User: The target is a predicted GNAT-family N-acyltransferase from Arcanobacterium: MTVIKHLSGADDLSSVLALRLEVFVCEQNVPVELEKDQRDTASGTFHVAVLDDEQRVIGTGRIFRDDDGRVHIGRVVVKREFRGGGIGEAVMSELAGLALSEFSSQGMVTIYLFAQRAAIGFYERLGYVIESDDIVLDAGIEHKLMSRVLSVCEFQRQ

The starting design is a 70-residue minibinder: RNLRITEEEARRAAMRVARETLRERGAELLSVEVEPLEDHYIFYGYLSDGTILRASVDDKRLVLSVYRPR

Here is the predicted structure of the unmutated complex.
């Protein structure tokens, strides 16, 4: 049984942030000052944490409404030894559910994300499409903007 | 009926996960309510600090949410 926590910006995020530091900073060499930002603790930001049997965070992601009014998923990471086991899919499924419950209008929501090159195939399998061929450089890593339109009718709670 | 996990099994799983959250917060669990649904159980745990824990449990997943009413 997969154990998942929903967290808000007001909750203790230390375990979530520790995994993000491990992956983005230590593994991918993102400068530490660019990893943390003010969005993590902002009102209206939600986080998902997937836990192992020892209650350690092994997967996480966040969702918020950006300054343009777009619903945006970011900071999606899975601990290295747990990759390929469905943890990333679980994170994205729970964030999609939060998008519908917290940000939808008339049962519909469009979700945006910036995908690292290596992750584009993963998001495509989840129904995301590339919005533009433009390459956005973030912390020295190439990204493309992707999106998915989601409705309550398409999203199953089981 | 698509739900294999029993209410007792679901309650035990929810309590196990809630125990760790209670320890982290330094709060006591005062009461628990259950809402059994066709395809999952929802448990509401009421904490000594006014916090409400919500655990949604089905055969595949346990999702824990924390609410602080104000």
């Amino acid at each position: 049984m997969t154990v998942i926590k929903h967290l808000s910006g007001a909750d203790d995020l230390s375990s979530v942030l520790a995994l993000r530091l491990e992956v983005f900073v230590c593994e991918q060499n993102v400068p530490v000052e660019l990893e943390k930002d003010q969005r993590d603790t902002a009102s209206g930001t939600f986080h998902v944490a997937v836990l192992d049997d020892e209650q350690r965070v092994i997967g996480t992601g966040r969702i918020f409404r950006d300054d343009d009014g777009r619903v945006h998923i970011g900071r999606v990471v899975v601990k290295r030894e747990f990759r390929g086991g469905g943890i990333g899919e679980a994170v994205m499924s729970e964030l999609a559910g939060l998008a519908l419950s917290e940000f939808s209008s008339q049962g519909m929501v469009t979700i945006y994300l910036f995908a690292q090159r290596a992750a584009i195939g993963f998001y495509e399998r989840l129904g995301y499409v590339i919005e533009s061929d433009d390459i956005v450089l973030d912390a020295g890593i190439e990204h493309k903007l992707m999106s998915r339109v989601l409705s309550v009718c398409e999203f199953q709670r089981q | 009926r698509n739900l294999r996990i029993t209410e007792e099994e679901a309650r035990r799983a929810a309590m196990r996960v809630a125990r760790e959250t209670l320890r982290e917060r330094g709060a006591e669990l005062l009461s628990v309510e259950v809402e059994p649904l066709e395809d999952h159980y929802i448990f509401y745990g009421y904490l000594s600090d006014g916090t409400i824990l919500r655990a949604s449990v089905d055969d595949k997943r346990l999702v824990l949410s924390v609410y602080r009413p104000r």

Where do they meet?

Model: The binder's fourth strand lies alongside the target's first, with backbone hydrogen bonds from binder K60, L62 and L64 to target T2, I4 and H6. Binder R61 forms a salt bridge with E94 on a target helix, while the binder's first helix reaches target V3, K5 and Q55. All structures and effects here come from comparing computed complexes, not from measurement. Each variant is judged against the reference, the best design so far.

User: Should I expect R61G with S65T to leave binding intact, or change it?

Model: Change it, much for the worse: the prediction yields no reliable complex. Both substitutions lie on the pairing strand, where R61 rests on target I4 and pairs with E94, and S65 grazes target H6. Glycine removes those side-chain contacts and may loosen the strand, though its effect cannot be separated from that of S65T.

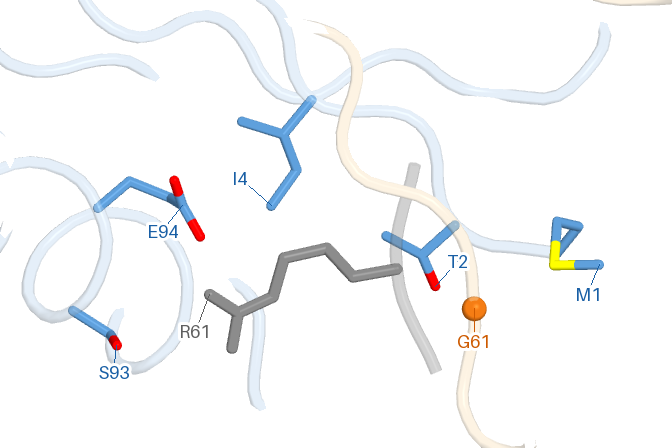
Close-up of R61G near target T2, I4 and E94, with the old side chain gray, the new one orange and target residues blue. Each close-up shows one of several predicted models, with close polar atoms joined by dashes; the text counts only contacts that most of the models share.

User: Is E24N likely to hurt the interaction?

Model: No, predicted binding stays about the same. E24, on the first helix, only brushes target K5, and asparagine makes no lasting contact. That acidic charge seems dispensable. The starting design remains the reference.

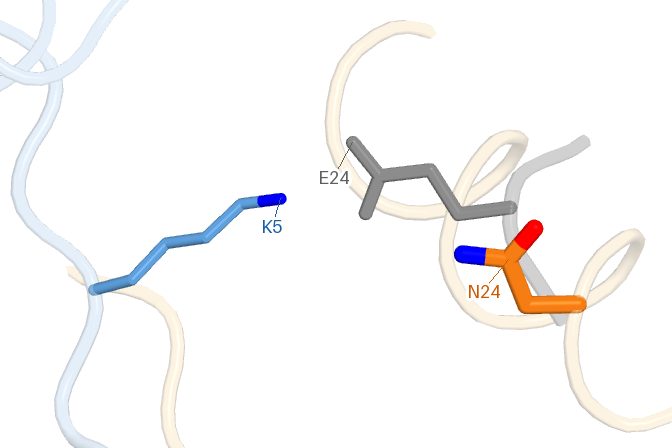
Close-up of E24N with target K5.

User: My colleague thinks R61K with L62E binds more poorly than the reference. Is that true?

Model: Yes, far more poorly in the prediction, with no dependable binding pose. Lysine keeps the charge at strand position 61, but its neighbor L62 normally lies against target M1 and V3. Putting glutamate on that hydrophobic patch is a plausible cause, although neither substitution is tested alone.

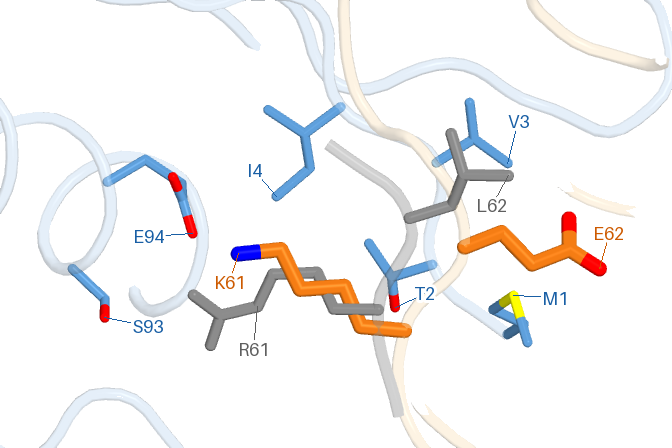
Close-up of R61K and L62E overlaid on the reference pose, with target M1, V3, I4 and E94.

User: Is E20Q with R61H expected to enhance or reduce affinity?

Model: It is expected to do neither, so the reference stands. On the helix, E20 leans on target Q55, whereas glutamine just skims Q55 and K5. On the strand, histidine gives up the salt bridge to target E94 but sits against T2 and I4, suggesting that a ring can stand in for the charge.

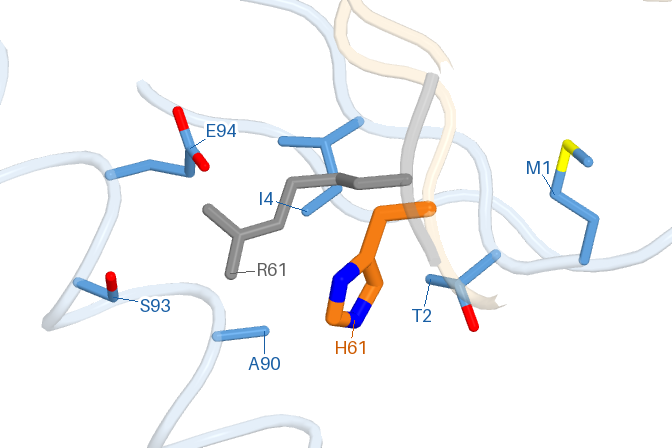
Close-up of R61H with target T2, I4 and E94.

User: Is K60R deleterious to binding?

Model: Yes, severely so in the prediction, which no longer places the binder with confidence. K60, in the loop before the pairing strand, bonds to target T2 through its backbone. Arginine could do the same and keeps the charge, so the contacts do not explain this.

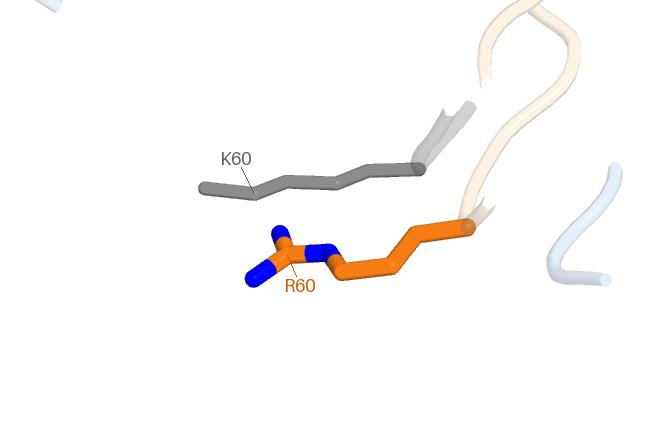
Close-up of K60R, with no target residue near enough to draw.

User: Would T51S leave binding intact, or change it?

Model: Change it, for the better, according to the prediction. Neither threonine nor serine at this third-strand position has a stable contact with the target, so any benefit from dropping the methyl group is presumably indirect. This variant becomes the reference.

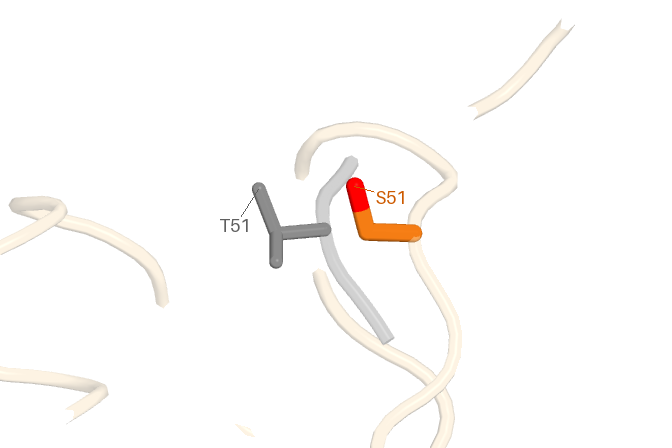
Close-up of T51S, with no target residue within drawing range.

User: Is D58N with L64M likely to hurt?

Model: No, it is predicted to help. Loop position 58 grazes target M1 either way. On the pairing strand, methionine keeps the backbone bonds to target I4 and H6 but loses leucine's packing against K5. Elsewhere, binder R16 gains a backbone hydrogen bond to target Q55, and R61 a hydrogen bond to target S93, perhaps reflecting a small shift in fit. Neither substitution can claim the gain alone, and both join the reference.

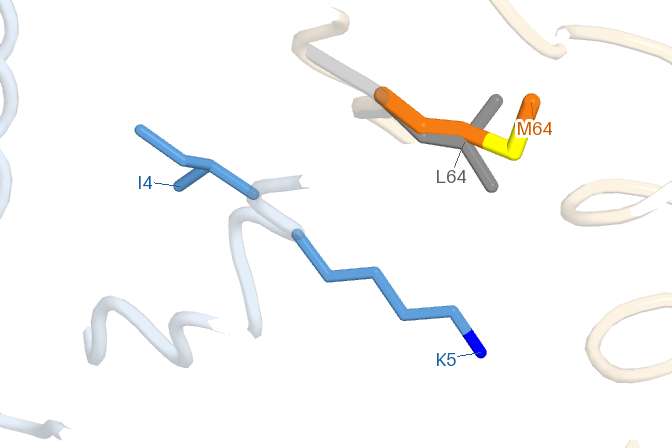
Close-up of L64M with target I4 and K5.

User: Is my colleague right that D59E weakens binding?

Model: No, predicted binding is comparable. Either acid in this loop only brushes target M1. Binder R61 trades target A90 and S93 for I4, S65 goes from hydrogen bonding to packing with target H6, and A13 meets target M1. These shifts appear to balance, and D59E is not kept.

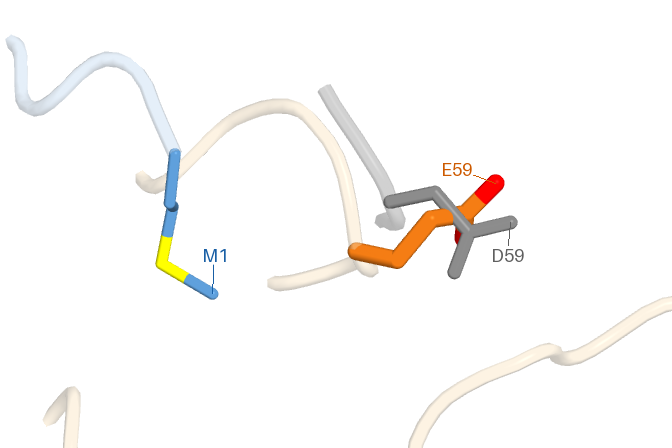
Close-up of D59E with target M1.

User: Should R16H with K60R enhance or reduce affinity?

Model: It is expected to reduce it. Histidine on the helix loses the backbone bond from R16 to target Q55, and binder R61 loses its bond to target S93. In the loop, R60 retains the backbone bond to target T2. K60R also fares badly alone in the starting design, so R16H need not be responsible.

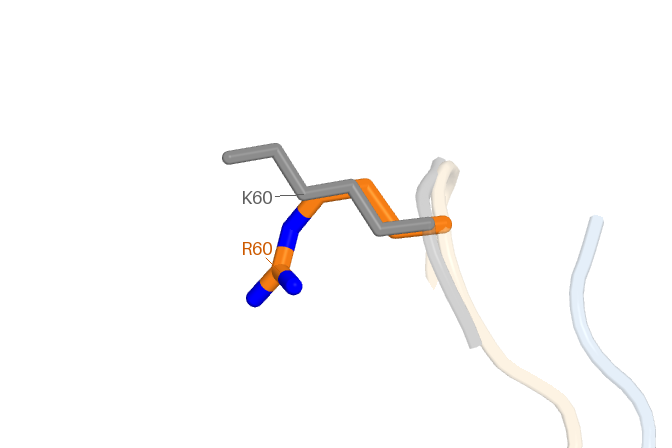
Close-up of K60R, with no target residue close enough to show.

User: Is R25I with R61P deleterious?

Model: Yes, strongly, with no convincing complex predicted. In the reference, helix residue R25 forms a salt bridge with target D11, while R61 contacts target A90, S93 and E94. Isoleucine cannot pair with an acid, and proline, which lacks a backbone NH, tends to distort strands. Either could account for the loss.

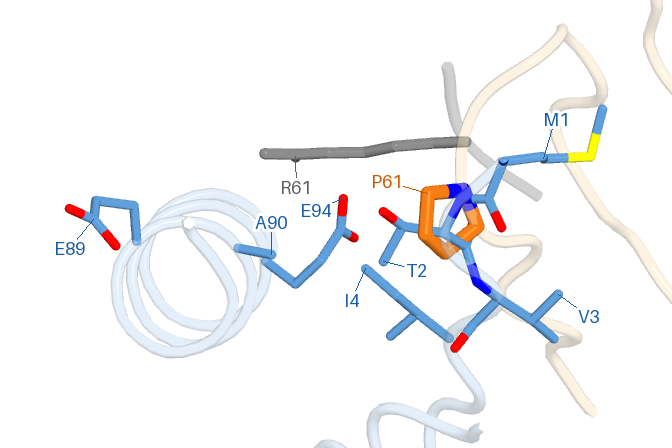
Close-up of R61P overlaid on the reference pose, with target T2, I4, A90 and E94.

User: Should I expect L62K with R68Y to preserve binding, or change it?

Model: Change it, greatly for the worse, as the prediction finds no trustworthy pose. Tyrosine removes a salt bridge between R68, in the binder's tail, and target D11. Lysine puts a charge where L62 covers target M1 and V3. Both charges at 62 accompany large losses, hinting at a need for a hydrophobic residue, though each comes with another substitution.

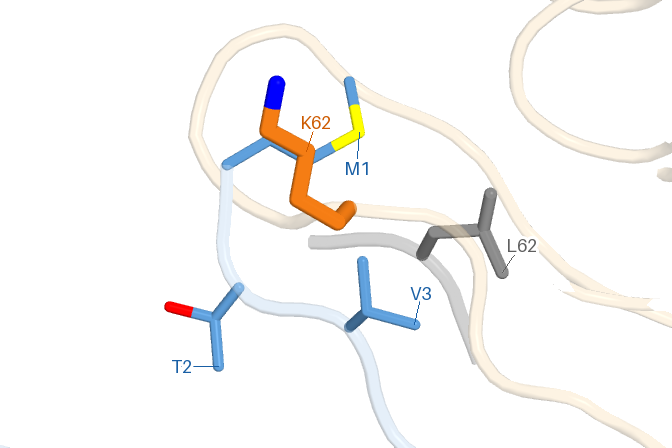
Close-up of L62K overlaid on the reference pose, with target M1, T2 and V3.

User: Is R61Y with R68Q likely to hurt the interaction?

Model: No, it should actually help, by the prediction. Tyrosine leaves target A90, S93 and E94 to lie against T2 and I4, as histidine does. Glutamine in the tail gives up the salt bridge to target D11. Binder R16 also loses its bond to target Q55, and S65 packs against target H6 instead of hydrogen bonding. Aromatic packing may outweigh the lost polar contacts, but the gain belongs to the pair, and both enter the reference.

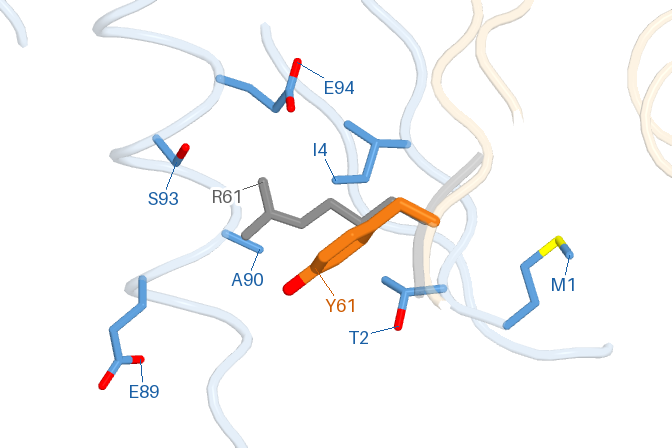
Close-up of R61Y with target T2, I4, A90, S93 and E94.

User: My colleague suspects R16M with R25K binds more poorly. Does it?

Model: Yes, your colleague matches the prediction, and the drop is large. Both positions are on the first helix. Position 16 only skims target Q55 before and after, but lysine fails to keep the salt bridge from R25 to target D11. Arginine's longer reach may matter, though R16M could contribute.

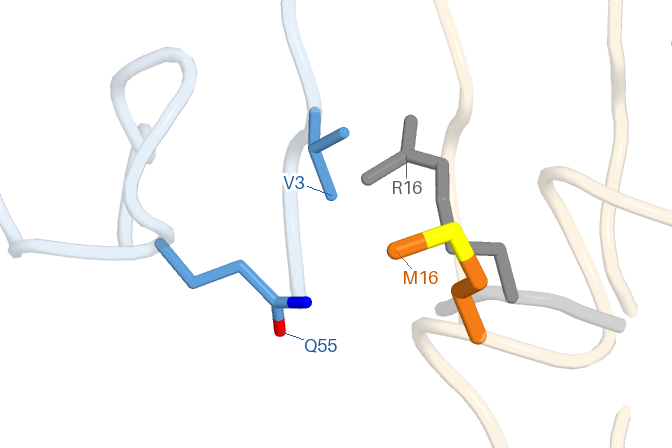
Close-up of R16M with target V3 and Q55.

User: Is I5M expected to be affinity-enhancing or affinity-reducing?

Model: It is expected to be reducing. Either residue in this early loop merely grazes target M1. However, binder V57 loses its packing with M1 and Y61 with target I4, while A13 picks up M1. Replacing the branched side chain may subtly reseat the binder.

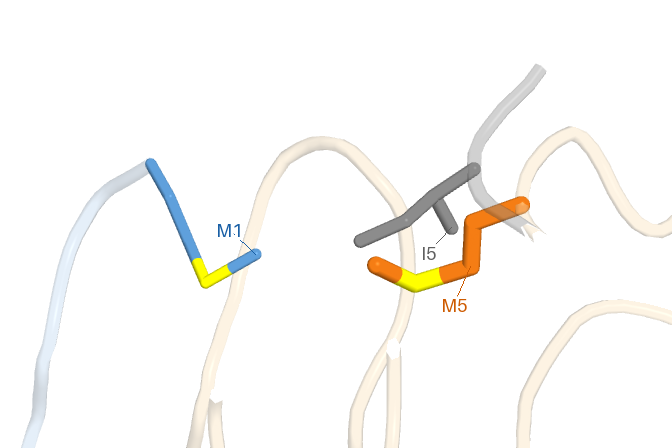
Close-up of I5M with target M1.

User: Is A18M with H40Q deleterious?

Model: Yes, it is predicted to weaken binding. Neither helix position 18 nor loop position 40 holds a steady contact with the target, before or after. Yet binder T21 loses its hydrogen bond to target K5. The bulkier methionine might nudge the helix, but the two substitutions are not separated.

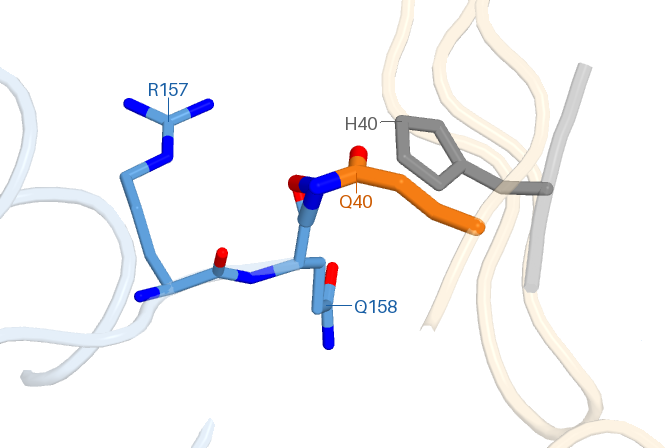
Close-up of H40Q with target R157 and Q158.

User: Would I5M with E20D leave binding intact, or change it?

Model: Change it, with a large predicted loss. The packing shifts are those of I5M alone, and helix position 20 brushes target K5 and Q55 with either acid. The steeper drop suggests that E20D adds harm. The contacts do not show why, though aspartate suits helices less well than glutamate or glutamine.

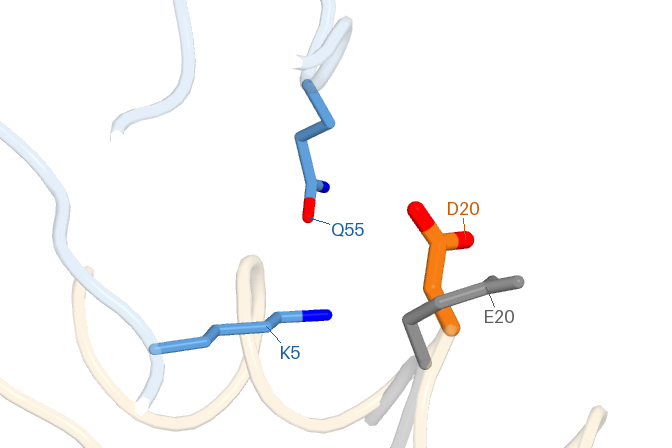
Close-up of E20D with target K5 and Q55.

User: Is R25W with D59P likely to hurt?

Model: Yes, badly: no credible complex is predicted. Tryptophan cannot make the salt bridge from the helix to target D11, and proline may constrain the loop beside target M1. Every variant replacing R25 fares far worse, though always alongside another substitution.

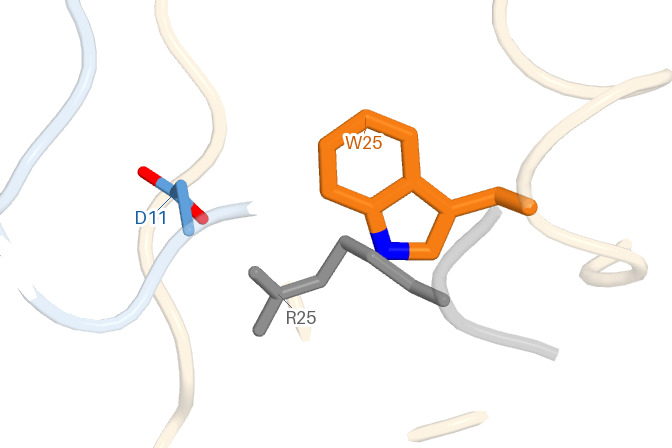
Close-up of R25W with target D11.

User: Is it true, as my colleague thinks, that T21V binds more poorly than the reference?

Model: Yes, it is predicted to bind far more poorly. Helix residue T21 hydrogen bonds to target K5, whereas valine, similar in shape but lacking the hydroxyl, only skims it. Binder Y61 also slips off target I4, while A13 meets target M1. As a lone substitution, this points to the hydroxyl as an anchor.

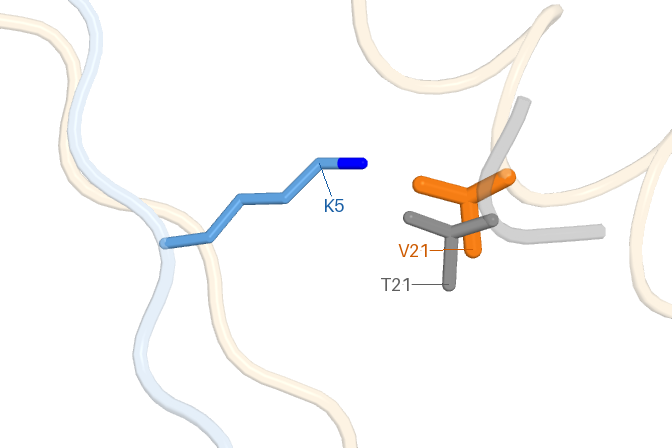
Close-up of T21V with target K5.

User: Which design is best overall?

Model: The one carrying T51S, D58N, R61Y, L64M and R68Q, which has a confidently modelled interface and is predicted to bind far better than the start: RNLRITEEEARRAAMRVARETLRERGAELLSVEVEPLEDHYIFYGYLSDGSILRASVNDKYLVMSVYQPR

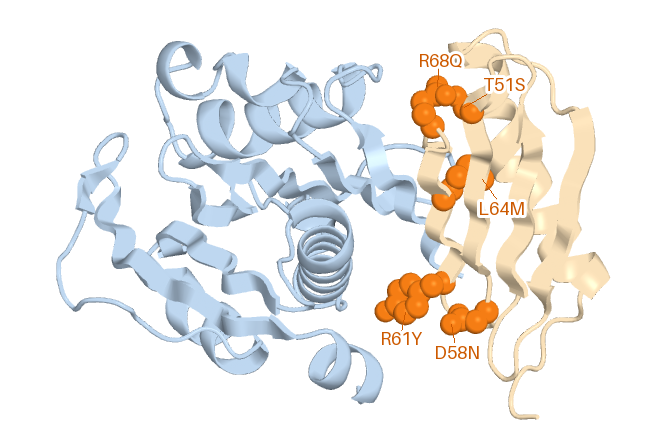
The final complex, with the target pale blue, the binder pale orange and side chains that differ from the start as orange spheres.

User: What does this target want from a binder?

Model: The predictions favor a strand paired with target T2, I4 and H6 through the backbone of binder positions 60, 62 and 64. Binder V17, V57 and L62 provide hydrophobic cover for target M1 and V3, while V63 rests against target I4, H6 and E94. At 61, an aromatic ring on target T2 and I4 can replace the salt bridge to E94. On the helix, they favor the T21 hydroxyl for target K5 and, less cleanly isolated, arginine at 25 for target D11. Away from the interface, serine is preferred to threonine at 51.

They disfavor T21V, K60R and I5M individually, and E20D on top of I5M. On evidence from paired substitutions only, they also argue against charges at 62, glycine or proline at 61, and replacing R25.